Q: What is the target?

A: A cyclophilin-like domain-containing protein from Flavobacteriales, possibly just one domain of it. The binder, a nanobody, meets a site made of strands and neighboring loops.

Q: These are the starting sequences, each numbered sequentially rather than by an antibody scheme.

Target: MKTTLVLLTTFFSTIIFGQNQSGKIILISSGQLSEYETVTINDINFDLVMNSIHDTIYIQTMEPKFVTKEGYHVGKQFTELPITIQQNLIRYPGWGYFYKLASGWSIAFFEGKTRTDSYPNANSKIKLIFKRK

Nanobody: QVQLVESGGGLVQAGGSLRLSCTASGRTSDLYIVAWFRQAPGKERDRVSAILWSGSSTWYHDSVKGRFTISRDNAKNTVYLQMNSLKPEDTAVYYCAANESYLAGREEDIDYWGQGTQVTVSS

Modelled complex:
């Protein structure tokens, strides 16, 4: 019943990782370039960004196996979303379009080369699920 | 298509400075992020620094923070790596790398690589 929500909330709050020495970086939803670590939780890969005191400030996954409490997952079709979500995606230029769910997770769409070339359409699918502190 | 050409490498004494340049040509409006990597003899290639093509965000590996500065000259489609207080462990082939806007920063997703420029720091 609450396994996914409670587990990920616990992981988000309690997971502590050492300094990443490889220089792996990603662009996160705030537009920042950040060092990240990939961890596997229940066979699902997540990318985590931590601050200097090891608090997780951003977590994302591109794996379809992760399903939010609301039933959303990477690969879900844009047209399968409620109309209110379809019409109210927030654009962050150069990063993507997203919508924050009641669970606190956000679903994201990337469209074209700039990731925001156009508003998502009938052929679009969720590309990323993320949570930002 | 984008082509990347590095320049500015060479031999320098420890404590010295060098400035590397990476000039992009072709469809440079499609670039999203540019990075410098380095590969020392017998080691894996490591990311050293990165900059968004817009210039709005930069990143530095801990081993070079405070010594290296990445910057961009939009008019010249050129990204610079100013390397100060060089140490022998900075000796490597330095590569310019870039991604188009679709993929941001993950090493396995690099779209374009330059040919590399040798930096040698003598003790």
């Amino acid at each position: 019943m609450k396994t996914t929500l409670v587990l990920l909330t616990t992981f988000f709050s309690t997971i502590i990782f050492g300094q990443n020495q490889s220089g792996k970086i990603i662009l996160i939803s705030s537009g920042q370039l950040s060092e990240y670590e990939t961890v596997t939780i229940n066979d699902i890969n997540f990318d985590l960004v931590m601050n200097s005191i090891h608090d997780t400030i951003y977590i994302q996954t591109m794996e379809p196996k992760f399903v939010t409490k609301e039933g959303y997952h990477v690969g879900k079709q844009f047209t399968e979303l409620p109309i209110t979500i379809q019409q109210n995606l927030i654009r962050y230029p150069g990063w993507g379009y997203f919508y924050k769910l009641a669970s606190g997770w956000s679903i994201a769409f990337f469209e074209g080369k700039t990731r925001t070339d156009s508003y998502p359409n009938a052929n679009s699918k969720i590309k990323l699920i993320f949570k930002r502190k | 298509q984008v082509q990347l050409v590095e320049s500015g490498g060479g031999l320098v004494q420890a404590g010295g400075s060098l400035r590397l340049s990476c000039t992009a040509s072709g469809r440079t409006s499609d670039l999203y992020i540019v990075a410098w990597f380095r590969q020392a003899p017998g080691k894996e290639r490591d990311r050293v620094s990165a900059i968004l093509w817009s210039g709005s965000s930069t990143w530095y590996h801990d081993s070079v923070k405070g010594r290296f500065t990445i910057s961009r000259d939009n008019a010249k489609n050129t990204v610079y790596l100013q390397m100060n207080s060089l140490k022998p462990e900075d000796t490597a082939v330095y590569y310019c790398a870039a991604n188009e806007s679709y993929l941001a920063g993950r090493e396995e997703d690099i779209d374009y690589w330059g040919q590399g420029t040798q930096v040698t720091v003598s003790s």

What is the evidence?

A: Every structure and outcome is computed, with nothing measured in an assay. Each round is compared with the parent sequence, the best design up to then.

Q: Round 1 makes Y102E and R106V in CDR3. Tyr102 grazes target Lys113 and Arg115; Arg106 packs against target Ile26 and Tyr36 and forms a salt bridge with Asp47.

A: A large predicted loss, with no reliable pose. Valine cannot keep that bridge, though either edit could be responsible.

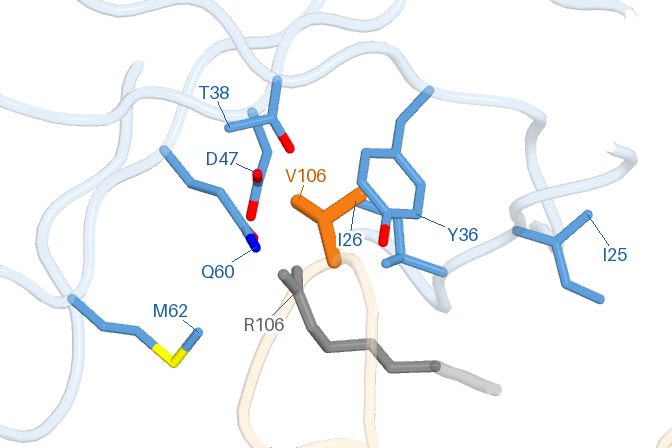
R106V near target Ile26, Tyr36 and Asp47, with the old side chain gray, the new one orange and the target blue. Only one of the repeated predictions is pictured each time, with dashes for its possible hydrogen bonds; some don't hold up in repeat predictions, and the text doesn't count them.

Q: Round 2 tries R106G alone, at that same bridging position.

A: It is predicted to weaken binding greatly, and the placement is again uncertain. Arginine's reach and charge probably help anchor the loop.

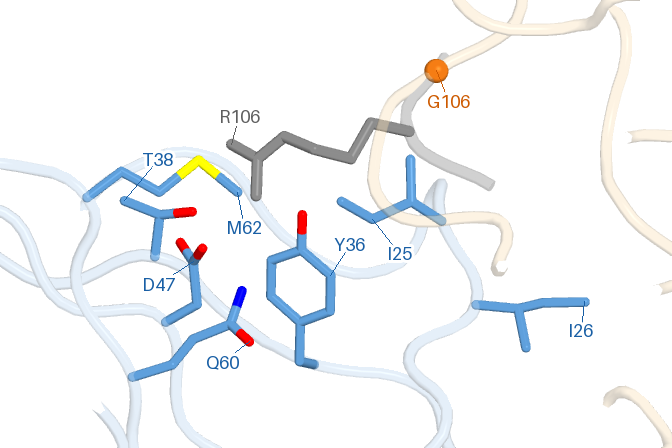
R106G with target Ile26, Tyr36 and Asp47.

Q: Round 3 combines R27K, S57T and A104S. Arg27 in CDR1 has no stable contact, Ser57 in CDR2 hydrogen-bonds to target Leu33's backbone, and Ala104 in CDR3 brushes target Ile26 and Arg115.

A: This is a poorer predicted binder. Without a dependable pose, the cause stays open.

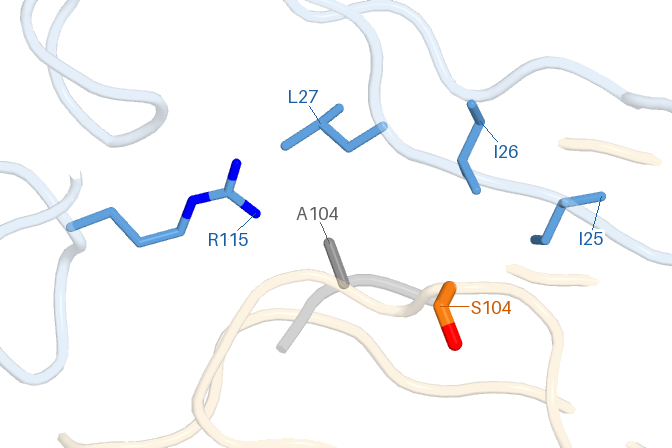
A104S with target Ile26 and Arg115.

Q: Round 4 changes that lightly touching alanine alone, with A104P.

A: It underperforms badly in silico and finds no convincing pose. Proline may restrict the loop, and it removes a backbone hydrogen-bond donor.

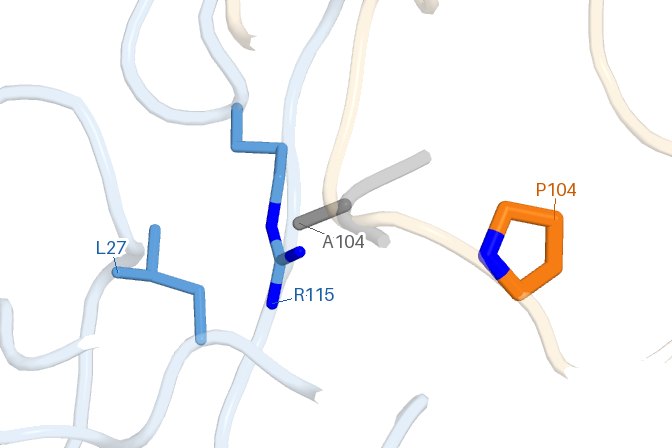
A104P with target Leu27 and Arg115.

Q: Round 5 pairs A104G, at the same spot, with L103F. Leu103 makes no lasting contact.

A: The pair is computed to be highly unfavorable. No pose is trustworthy, so contacts cannot explain it.

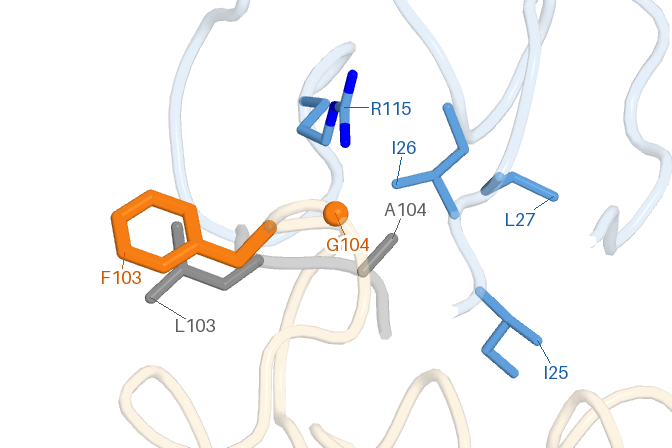
A104G and L103F with target Ile26, Leu27 and Arg115.

Q: Round 6 gives the unengaged Leu103 a polar replacement, L103Q.

A: A predicted gain, making this the parent sequence. Gln103 only skims target Met62, Phe110, Arg115 and Lys127, but binder Tyr32 gains packing against target Arg115, and Ser57 bonds to target Gly31's backbone. The benefit may be indirect.

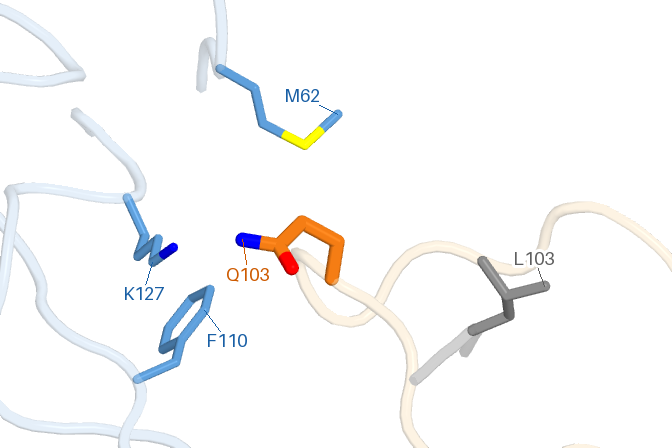
L103Q with target Met62, Phe110 and Lys127.

Q: Round 7 makes S54D and A104M. Ser54 in CDR2 has no regular partner; Ala104 now rests against target Met62.

A: The variant underperforms in silico. The pose shifts, and Met104 just reaches target Ile25. Binder Asp30 loses its salt bridge to target Lys113, and Tyr32 its contacts with target Leu27 and Gly94, perhaps outweighing contacts gained elsewhere.

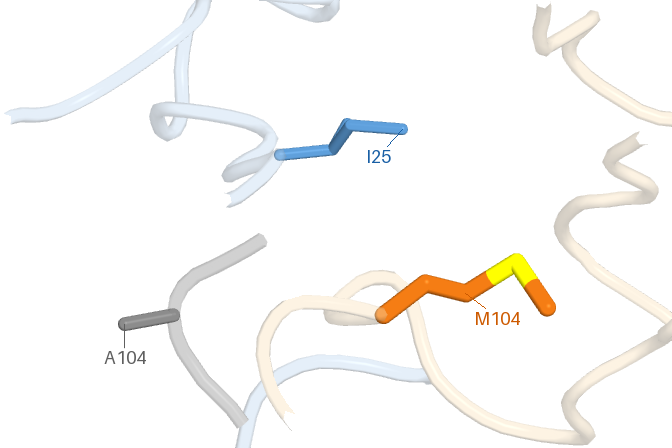
A104M with target Ile25.

Q: Round 8 tries S54D and A104M with Y32K. In the parent sequence, Tyr32 of CDR1 lies against target Leu27 and Arg115 and bonds to Gly94's backbone.

A: The trio is predicted to strengthen binding, and all three carry forward. In a shifted pose, Lys32 grazes target Pro93 and Gly94, Asp54 stays free, and Met104 pairs backbones with target Ile25. Only Y32K separates this from round 7, so it makes the difference in this combination, possibly by making room for CDR3.

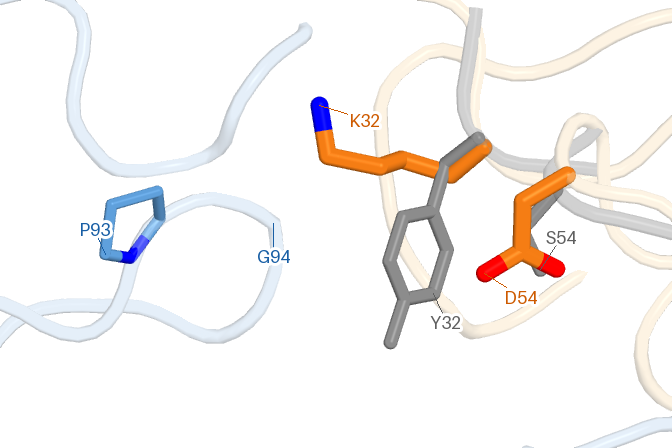
Y32K and S54D with target Pro93 and Gly94.

Q: Round 9 is S101E. Ser101 in CDR3 sits against target Arg115.

A: A large predicted loss, although Glu101 forms a salt bridge with that arginine. Neighboring Glu100 loses its packing on target Lys113 and Thr114, and binder Arg27 nears the like-charged Lys113. The bridge may cost more in rearrangement than it returns.

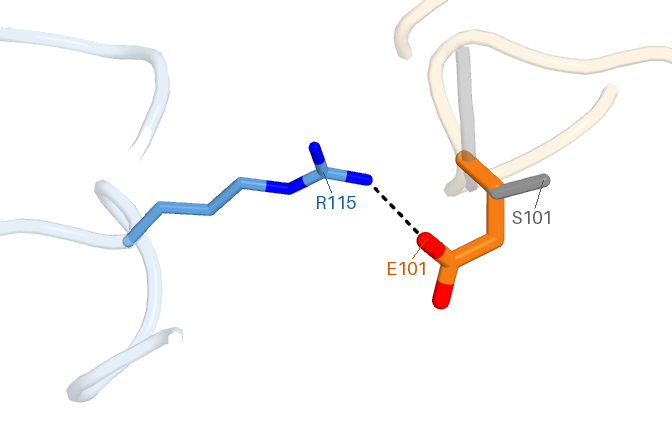
S101E with target Arg115.

Q: Round 10 makes Y102W and D111N in CDR3. Tyr102 now packs against target Leu27, Gly94 and Trp95, pairing backbones with the first two. Asp111 touches target Lys113.

A: This better predicted binder becomes the parent sequence. The pose shifts: Trp102 keeps its Gly94 and Trp95 contacts and bonds to target Pro93's backbone, while Asn111 still touches Lys113. Binder Gln103 gains target Trp95, and framework Glu44 bridges to target Lys24. The larger ring may suit this loop, but neither edit is isolated.

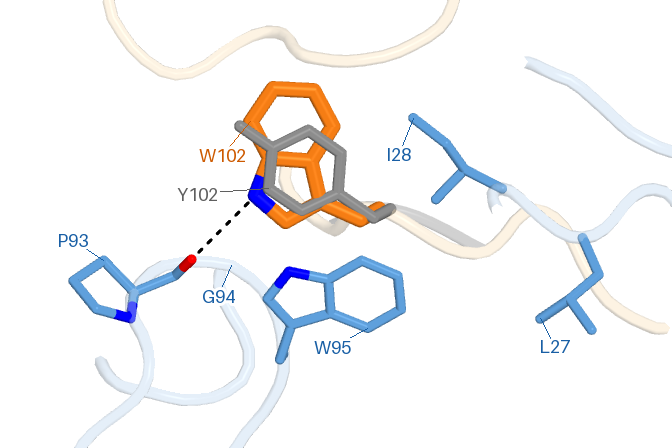
Y102W with target Pro93, Gly94 and Trp95.

Q: Round 11 combines I33V, E100R and Y112I. Ile33 in CDR1 contacts target Leu33. In CDR3, Glu100 and Tyr112 both touch target Lys113, and Glu100 also Thr114.

A: They are computed to be strongly unfavorable, leaving no credible pose. Arginine beside a lysine could repel, and the smaller side chains could loosen packing.

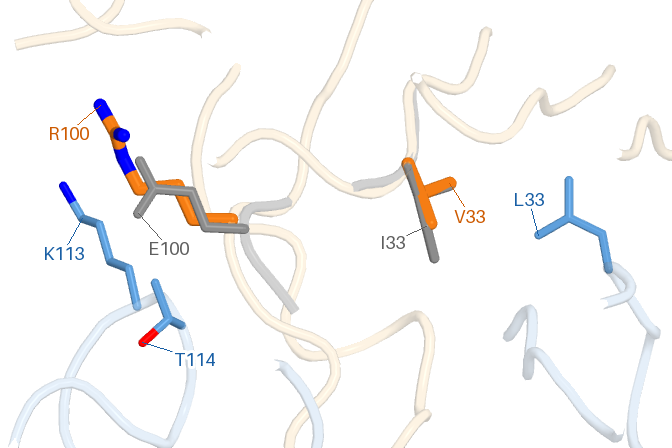
E100R and I33V with target Leu33, Lys113 and Thr114.

Q: Round 12 makes S101Y and Q103G. Ser101 contacts target Arg115; Gln103 packs against target Leu27, Trp95 and Arg115 and hydrogen-bonds to Gln60 and Arg115.

A: Predicted binding is essentially unchanged, so the parent sequence stays. Tyr101 lies against target Thr114 and Arg115, while Gly103 keeps little contact. Tyrosine may compensate, or glutamine may matter less than its contacts suggest.

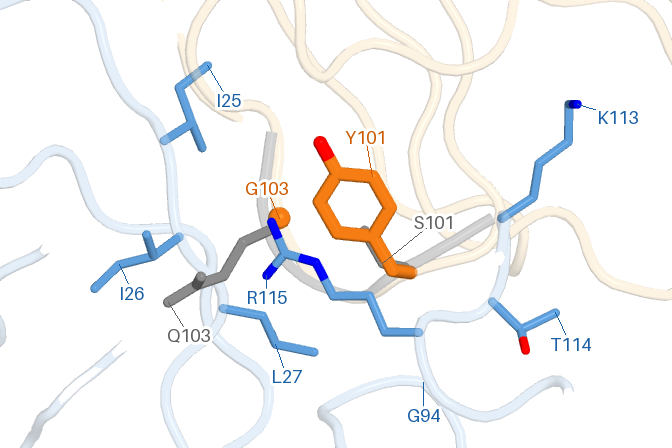
Q103G and S101Y with target Leu27, Thr114 and Arg115.

Q: Round 13 tries S101F alone, again beside target Arg115.

A: It is about neutral in silico and is not kept. Phe101 packs against target Gly94 and Arg115, but binder Gln103 loses target Trp95, suggesting a trade of contacts.

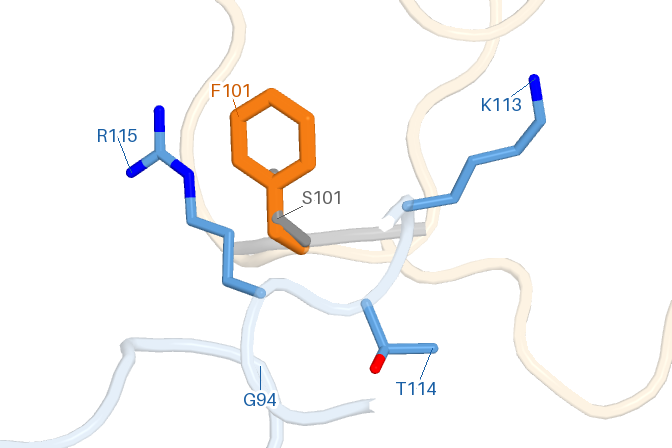
S101F with target Gly94 and Arg115.

Q: Round 14 brings S57I, G105E and D109S. Ser57 touches target Gln32 and bonds to Leu33's backbone. In CDR3, Gly105 skims target Ile25, Ile26 and Tyr36, and Asp109 skims Met62.

A: A far poorer predicted binder, in a different pose. Ile57 meets target Phe46 and Ile59, Glu105 bonds to the backbone of target Asn42 and Asp43, and Ser109 is unengaged. The bulkier residues may not fit the former arrangement.

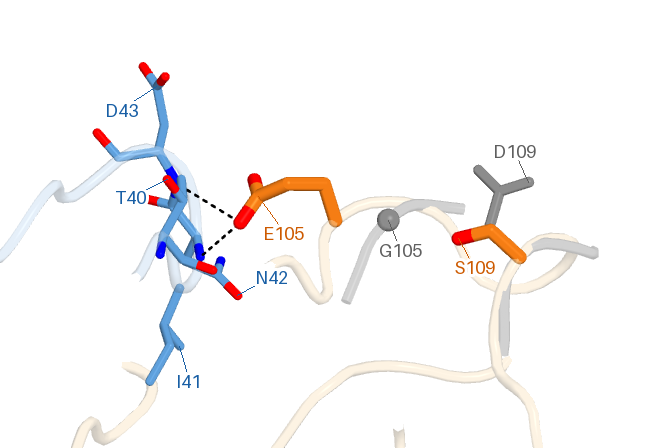
G105E and D109S with target Thr40, Asn42 and Asp43.

Q: Round 15 makes L52V, Q103F and N111D. Leu52 in CDR2 contacts target Leu33, Gln103 bonds to target Gln60 and Arg115, and Asn111 touches target Lys113.

A: The set is predicted to weaken binding sharply. Val52 and Asp111 keep their partners, but Phe103 cannot make glutamine's hydrogen bonds. The salt bridges to target Lys24 and Asp47 also disappear, a plausible cause.

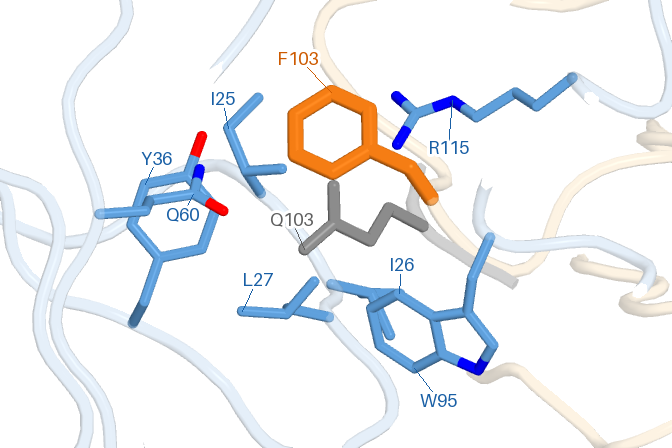
Q103F with target Leu27, Gln60 and Arg115.

Q: Round 16 makes W102Y, M104G and G105A. Trp102 engages target Pro93, Gly94 and Trp95, Met104 now pairs backbones with target Ile26, and Gly105 lightly touches that strand.

A: The predicted loss is large. Tyr102 lacks the Pro93 bond, Gly104 loses the backbone pairing, and Ala105 makes only glancing contact. Together they probably unsettle CDR3.

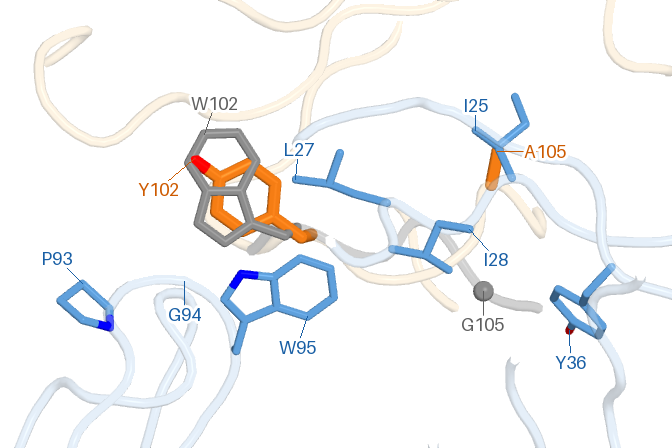
W102Y and G105A with target Ile25, Pro93, Gly94 and Trp95.

Q: Round 17 combines S57G, Q103M and R106N. Ser57 bonds to target Leu33, Gln103 to target Gln60 and Arg115, and Arg106 bridges to target Asp47.

A: It underperforms heavily in silico. Met103 packs against target Ile26, Trp95 and Arg115, but all those polar links vanish. Losing the arginine is a likely contributor, given round 2.

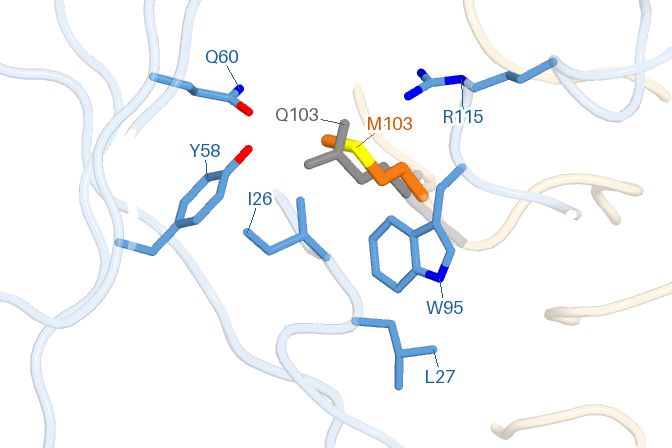
Q103M with target Gln60, Trp95 and Arg115.

Q: Which design comes out best?

A: The round 10 design, a far better predicted binder than the start, with a confidently modelled interface. It carries Y32K, S54D, Y102W, L103Q, A104M and D111N.

Its sequence: QVQLVESGGGLVQAGGSLRLSCTASGRTSDLKIVAWFRQAPGKERDRVSAILWDGSSTWYHDSVKGRFTISRDNAKNTVYLQMNSLKPEDTAVYYCAANESWQMGREEDINYWGQGTQVTVSS

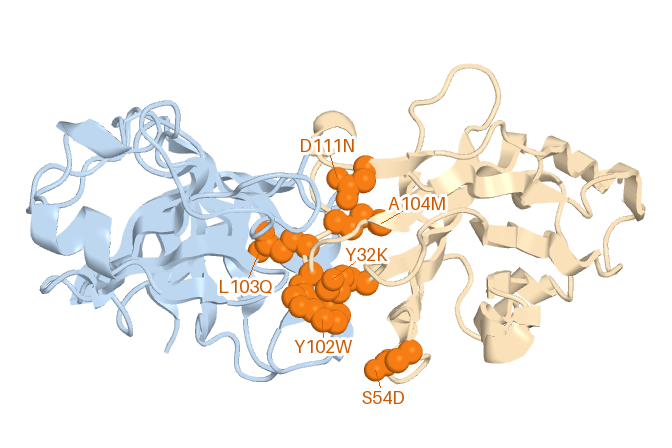
The final complex, with the target pale blue, the binder pale orange and changed side chains as orange spheres.

Q: What does this target want from a binder?

A: The predictions favor a CDR3 with arginine at 106 bridging to target Asp47, tryptophan at 102 against target Pro93 through Trp95, glutamine at 103 near target Gln60 and Arg115, and a backbone at 104 that pairs with target Ile26. Around it, binder Ile33, Leu52 and Trp59 give target Leu33 hydrophobic cover, while Ser57 bonds to its backbone. Framework Glu44 and Arg47 complement target Lys24 and Glu35. Position 101 tolerates serine or an aromatic ring.

They disfavor removing Arg106, or placing glutamate at 101 or proline at 104. Phenylalanine at 103, larger residues at 105 and arginine at 100 are also suspect, though tried only alongside other edits.